A tryptophan sits in a short helix on the surface of 2-C-methyl-D-erythritol 2,4-cyclodiphosphate synthase, at a site that mixes hydrophobic and charged side chains. This enzyme is our target, and our binder is a helical miniprotein of 64 residues. Every structure and binding outcome here is computed, not measured.

Here is the target: MNPLRIGHGYDLHRLEPGLPLVVCGERLEHDRGCAAHSDGDVVYHAVTDAILGALAQEDIGQLFPDDAPEWKDADSRLFVAEAVRRMHTAGYTLGNIDVTVILQRPKMSPHKAAMRDNLVALLQTDPGNVNLKAKTHEKVDSLGDNRSIACHVVVLLQTT

And here is the starting binder: GEMDEEAVRKMLEKFTDDDLIELALMLYRYLYSGEPDEDEKEYIRQFIKLVQEELKRRRRERYQ

Structure prediction before any mutation:
Amino acid sequence: MNPLRIGHGYDLHRLEPGLPLVVCGERLEHDRGCAAHSDGDVVYHAVTDAILGALAQEDIGQLFPDDAPEWKDADSRLFVAEAVRRMHTAGYTLGNIDVTVILQRPKMSPHKAAMRDNLVALLQTDPGNVNLKAKTHEKVDSLGDNRSIACHVVVLLQTT
Amino acid sequence: GEMDEEAVRKMLEKFTDDDLIELALMLYRYLYSGEPDEDEKEYIRQFIKLVQEELKRRRRERYQ
């Protein structure tokens, strides 16, 4: 068993008028939100894929196919919980996780403490292992035009 | 189908979010385990759908 494993997750969603914007379990006030099959939480999706990737297992789309009606509008906490269960079953715990959200508007800073707390709870880890950063895209491309949101996640898993 | 959906919805309203998530994952694992037959799979899919609808209802209330 490898004592350390690295995973990377990436997710991007289109932002469309009139939809709610939910990021890392927090509703942000904005006139656009994620167009997605699930609840559109780009952070939870990328976190899920980072953990599954570190385990060399199926990704979120393979485990929860978009064409399976039972997962329509699914709560993204479910995806994170399954990834955590798989991590523990494989004999690993979270070492640390570093989250980067790319979002031009609105500002995330008022919500970052709550977002971090949400991840700590879902990942069953200590606050010192979780970091969340927000970046604009300098008004460049769909990210900079507020037409999309993206998230990158890096995770280190360690043997229990 | 055979499921009384309204009775199940009322029952699910009594669960916490954590319980609903765990229930959906238990149903998911059983659905893909190879053990249920096609009738059982359809019942499980319907049950998962009702769990997701309750979680969605709760998200809408939190975000309004």
């Amino acid at each position: 068993m490898n004592p350390l494993r690295i995973g990377h997750g990436y997710d991007l969603h289109r932002l469309e008028p009139g939809l709610p914007l939910v990021v890392c379990g927090e509703r942000l006030e904005h006139d656009r939100g994620c167009a997605a099959h699930s609840d559109g939480d780009v952070v939870y999706h990328a976190v899920t894929d980072a953990i599954l990737g570190a385990l060399a297992q199926e990704d979120i789309g393979q485990l929860f196919p978009d064409d399976a009606p039972e997962w329509k509008d699914a709560d993204s906490r479910l995806f994170v919980a399954e990834a955590v269960r798989r991590m523990h079953t494989a004999g690993y715990t979270l070492g640390n996780i570093d989250v980067t959200v790319i979002l031009q508007r609105p500002k995330m800073s008022p919500h970052k403490a709550a977002m971090r707390d949400n991840l700590v709870a879902l990942l069953q880890t200590d606050p010192g292992n979780v970091n969340l950063k927000a970046k604009t895209h300098e008004k460049v491309d769909s990210l900079g035009d507020n037409r999309s949101i993206a998230c990158h996640v890096v995770v280190l898993l360690q043997t229990t | 189908g055979e499921m009384d959906e309204e009775a199940v919805r009322k029952m699910l309203e009594k669960f916490t979010d954590d319980d609903l998530i765990e229930l959906a994952l238990m149903l998911y694992r059983y659905l893909y385990s190879g053990e249920p037959d096609e009738d059982e799979k359809e019942y499980i899919r319907q049950f998962i759908k009702l769990v997701q609808e309750e979680l969605k209802r709760r998200r809408r209330e939190r975000y309004q």

That tryptophan is the target's W71. From the binder's second helix, Y28 leans against it and the target's F64, while D17 pairs with the target's R77. The binder's third helix runs along the target's acidic E70, D73 and D75.

We begin with L55M, in the third helix, and predicted affinity falls. Methionine keeps leucine's contact with the target's D75 and reaches its L78, but the binder's Q52 trades a hydrogen bond to the D75 backbone for one to the E70 backbone. That shift may be the cost. Leucine stays.

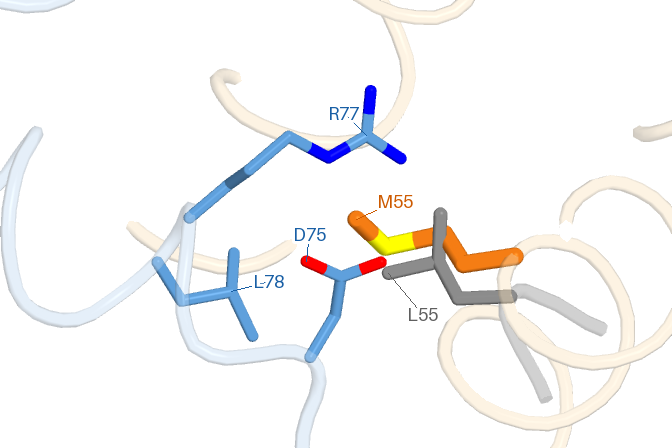
L55M beside the target's D75, R77 and L78, with the old side chain gray, the new one orange and target residues blue. In every panel, a dashed line is a polar contact in that particular model; some don't hold up in repeat predictions, and the text doesn't count them.

Round two tries Y28R, in the second helix, and predicted affinity rises. Like tyrosine, arginine hydrogen-bonds to the backbone of the target's L63 and lies against its F64 and W71, but it also presses on L63, and the binder's I21, L25 and L31 gain contacts. Its long, flexible stem and polar tip probably let the helix seat better, despite the target's positive R86 nearby. This becomes the best design so far.

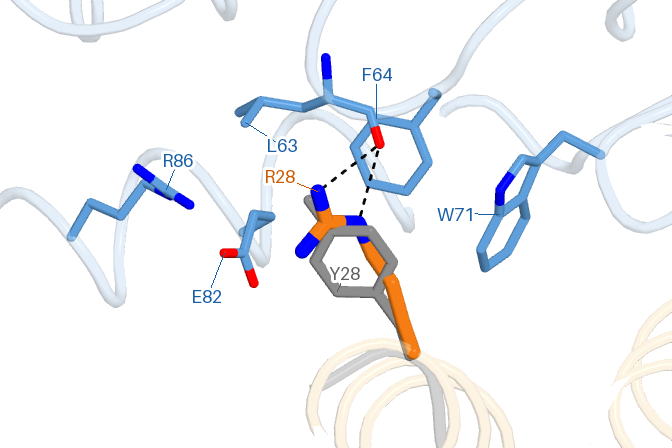
Y28R among the target's L63, F64, W71, E82 and R86.

Next comes L55P, which is predicted to be severely damaging. Leucine rested against the target's D75; now the binder cannot be placed reliably at all. Proline lacks a backbone hydrogen-bond donor and likely disrupts the third helix.

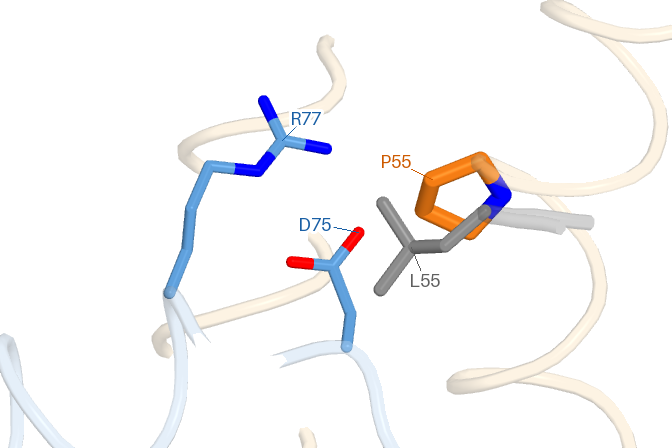
L55P laid onto the earlier pose, near the target's D75 and R77.

Round four combines I21A, E22V, R28N and I48E, and the predicted effect is strongly negative. No dependable complex emerges, so we can only reason from the old one. Positions 21 and 28 lose reach, and position 48 brings a negative charge to where isoleucine touched the target's E70 and W71.

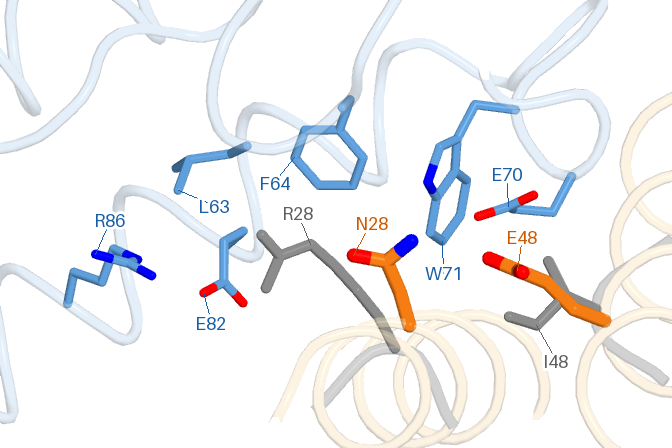
R28N and I48E laid onto the earlier pose, with the target's L63, F64, E70 and W71.

With D17Q, in the second helix, computed binding goes down. Glutamine still hydrogen-bonds to the target's R77, but the salt bridge is gone, and the binder's I21 loses touch with that arginine. The charge itself seems to matter.

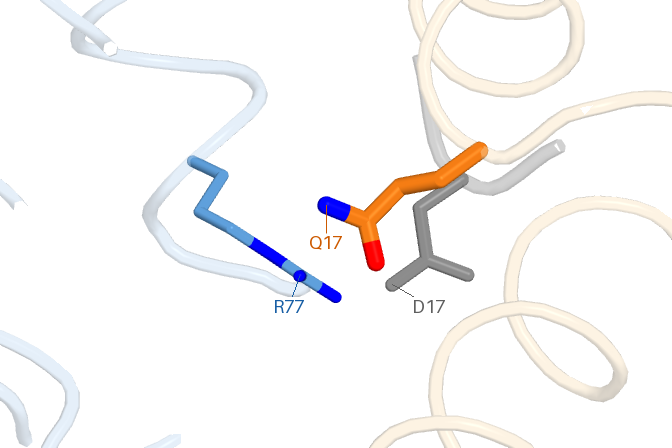
D17Q beside the target's R77.

Round six brings E22R, R45Y, R59M and R62F, a set heavily disfavored by the calculation. Position 45 gives up its salt bridge to the target's E70, and position 59 its contact with the target's D75. Stripping arginines from a helix that faces acids is a plausible cause, though no mutation is isolated.

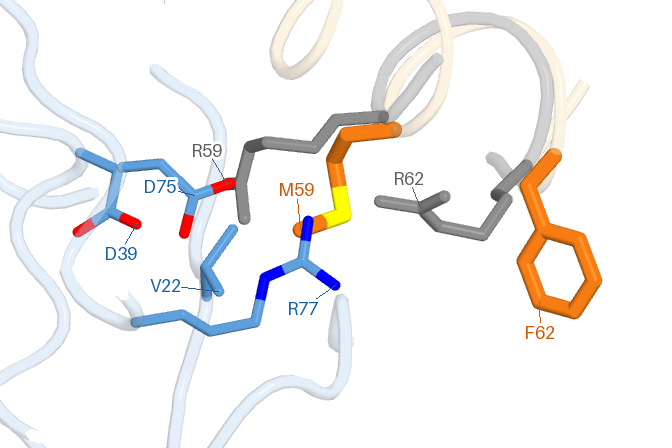
R59M and R62F with the target's V22, D39, D75 and R77.

Now take R28V alone: predicted affinity falls sharply. Valine still touches the target's W71 but reaches neither L63 nor F64, and the binder's Y32 loses its hydrogen bond to W71. A short hydrophobic group apparently cannot span this patch.

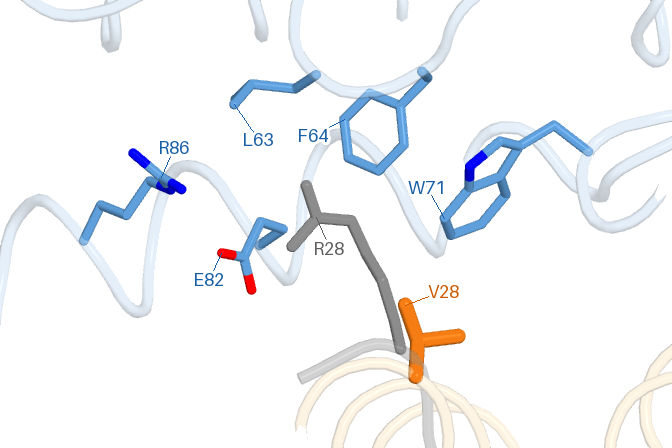
R28V facing the target's L63, F64 and W71.

Round eight, E22D in the second helix, is predicted to be tolerated. Neither acid makes a lasting contact with the target, which fits the unchanged result. The best design so far still carries only Y28R.

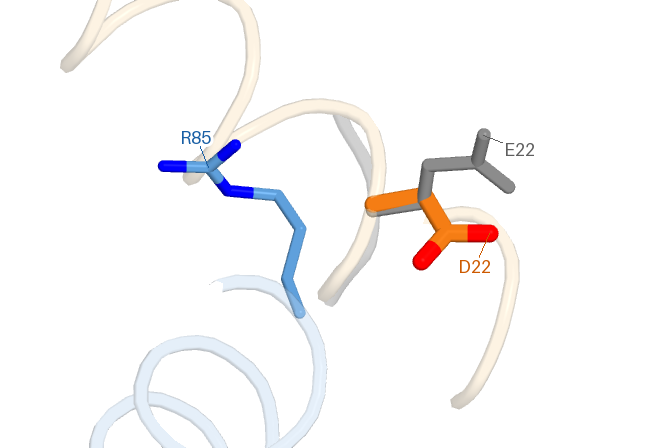
E22D near the target's R85.

In round nine we have R28Y, Q46R, L55M and R57K, and computed binding goes far down. Positions 46 and 57 stay clear of the target, and methionine again reaches the target's L78. Tyrosine keeps the hydrogen bond to the target's L63 but loses arginine's snug fit against it. Given round two, that reversal probably explains part of the loss.

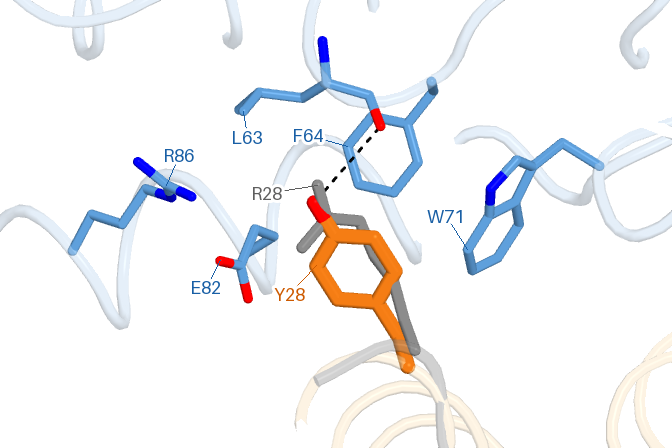
R28Y with the target's L63, F64 and W71.

Round ten joins D17Q, R28L, Q52I and Y63W, with a strongly negative predicted effect. The salt bridge to the target's R77 disappears, leucine retains only the target's W71, and isoleucine cannot make glutamine's hydrogen bonds to the target's backbone at E70 and D75. Tryptophan preserves the contacts of position 63. The losses may well add up.

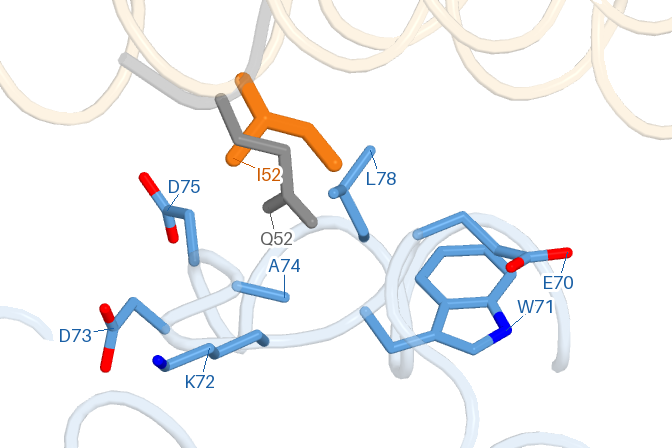
Q52I alongside the target's E70 through D75, and L78.

Near the end of the third helix, R62W leaves predicted affinity about level. It removes a positive charge near the target's R77 and settles against the target's V22 and R27, but the binder's Y63 loses those same partners. One ring seems simply to displace another, and we keep arginine.

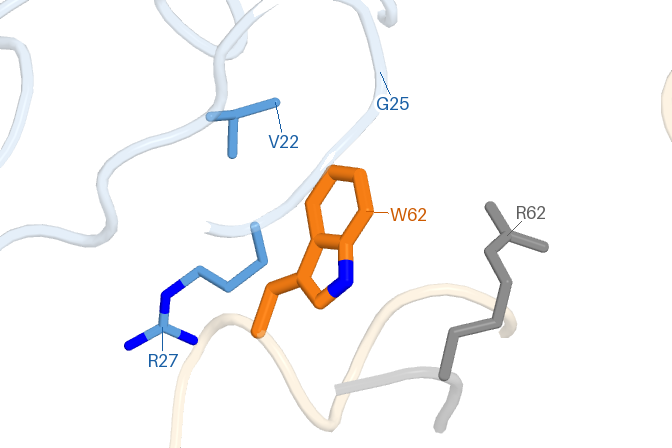
R62W by the target's V22, G25 and R27, with the old binder laid onto the new pose.

Round twelve combines E22D, M26D, Q52V and L55M, and is predicted to be advantageous. Positions 22 and 26, previously without steady partners, both form salt bridges from the second helix to the target's R85. Valine gives up glutamine's backbone hydrogen bonds and only grazes the target, while methionine adds the target's L78.

Recall that E22D alone changed little, and L55M alone was disfavored. Perhaps the aspartates hold R85 jointly, or the smaller valine accommodates methionine; we cannot divide the credit. All four mutations join R28 in the best design so far.

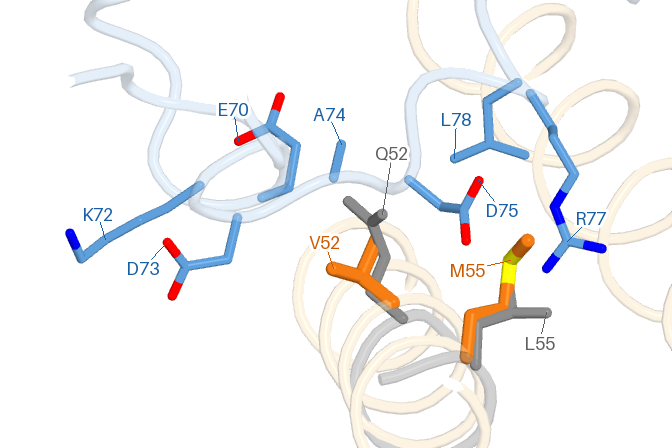
Q52V and L55M with the target's E70, A74, D75 and L78.

On this new background, R28N is predicted to be damaging. Arginine had by now added a salt bridge to the target's E82. Asparagine loses that, along with the target's L63 and F64, and keeps only W71. The binder's R29 picks up E82, apparently without making up the difference.

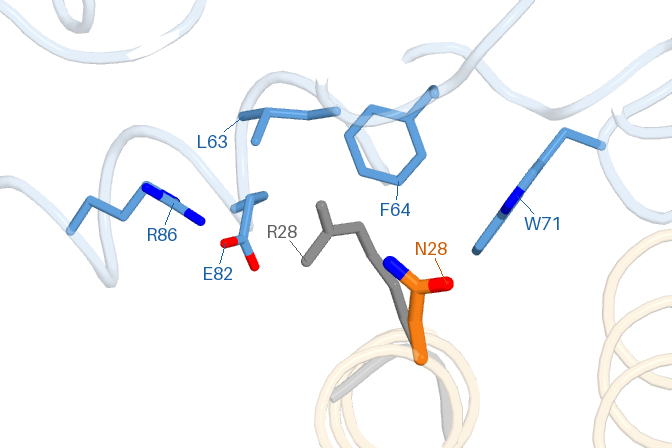
R28N among the target's L63, F64, W71 and E82.

Round fourteen is K49Q, in the third helix, and computed binding hardly moves. Both side chains lie against the target's E70. Glutamine adds a hydrogen bond to the backbone of the target's P69, perhaps offset by losing a positive charge beside an acid. Lysine stays.

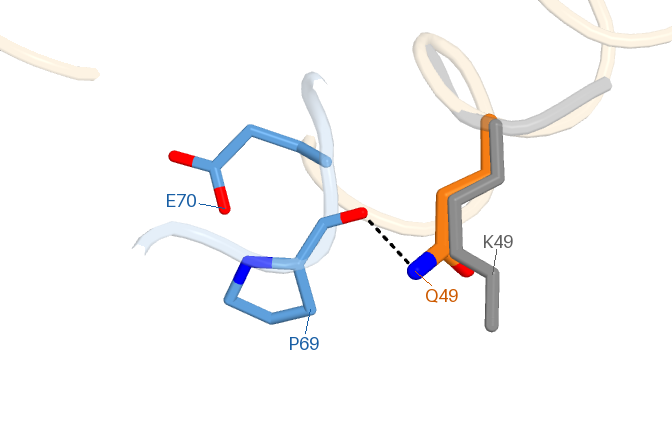
K49Q next to the target's P69 and E70.

Then come I21L, L25A, R28H and K56S, together strongly disfavored by the calculation. Leucine preserves the contacts at position 21, but alanine lets go of the target's F64, A81, E82 and R85. Histidine and serine make backbone hydrogen bonds yet forfeit salt bridges to the target's E82 and D73, respectively. Lost bulk and lost charge probably both contribute.

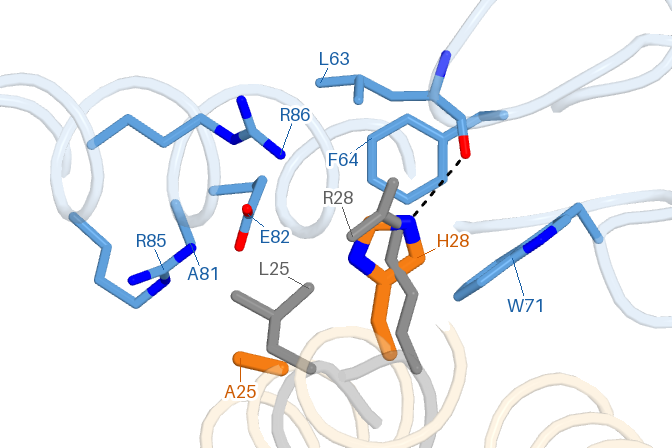
R28H and L25A with the target's L63, F64, W71, A81, E82 and R85.

Round sixteen tests Y63W by itself, and the predicted effect is neutral. Either ring at this end of the third helix covers the target's V22 and R27. Tyrosine's hydrogen bond to the backbone of the target's G25 goes, while the binder's R59 gains a salt bridge to the target's D39, possibly in compensation. We keep tyrosine.

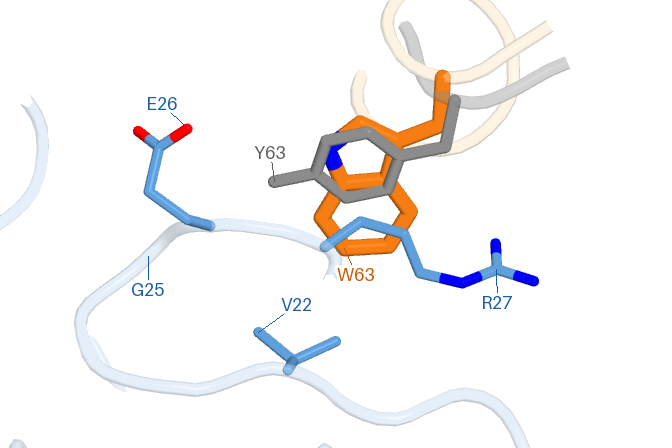
Y63W against the target's V22, G25, E26 and R27.

So the best design overall comes from round twelve. It carries E22D, M26D, Y28R, Q52V and L55M, its interface is modelled with confidence, and its predicted binding is far better than at the start.

Here is its sequence: GEMDEEAVRKMLEKFTDDDLIDLALDLRRYLYSGEPDEDEKEYIRQFIKLVVEEMKRRRRERYQ

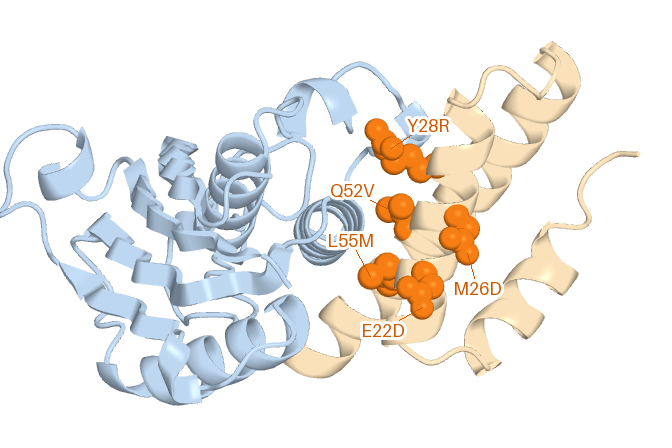
The final complex, with the target pale blue, the binder pale orange and side chains that differ from the start as orange spheres.

What, then, does this target want? The predictions favor arginine at binder position 28, long enough to cross the target's W71 and F64 and reach its L63 backbone and E82. Around it, the favored design keeps hydrophobic side chains at 21, 25, 48 and 55, a hydrogen-bonding tyrosine at 32 and an aromatic ring at 63.

They also favor matched charges: aspartate at 17 for the target's R77, probably aspartates at 22 and 26 for its R85, and basic residues at 45, 56 and 59 along its E70, D73 and D75. Positions 49, 62 and 63 allow some latitude. The changes to avoid, by these calculations, are a shorter or aromatic residue at 28, proline within the third helix, and combinations that strip away hydrophobic bulk or charge pairs.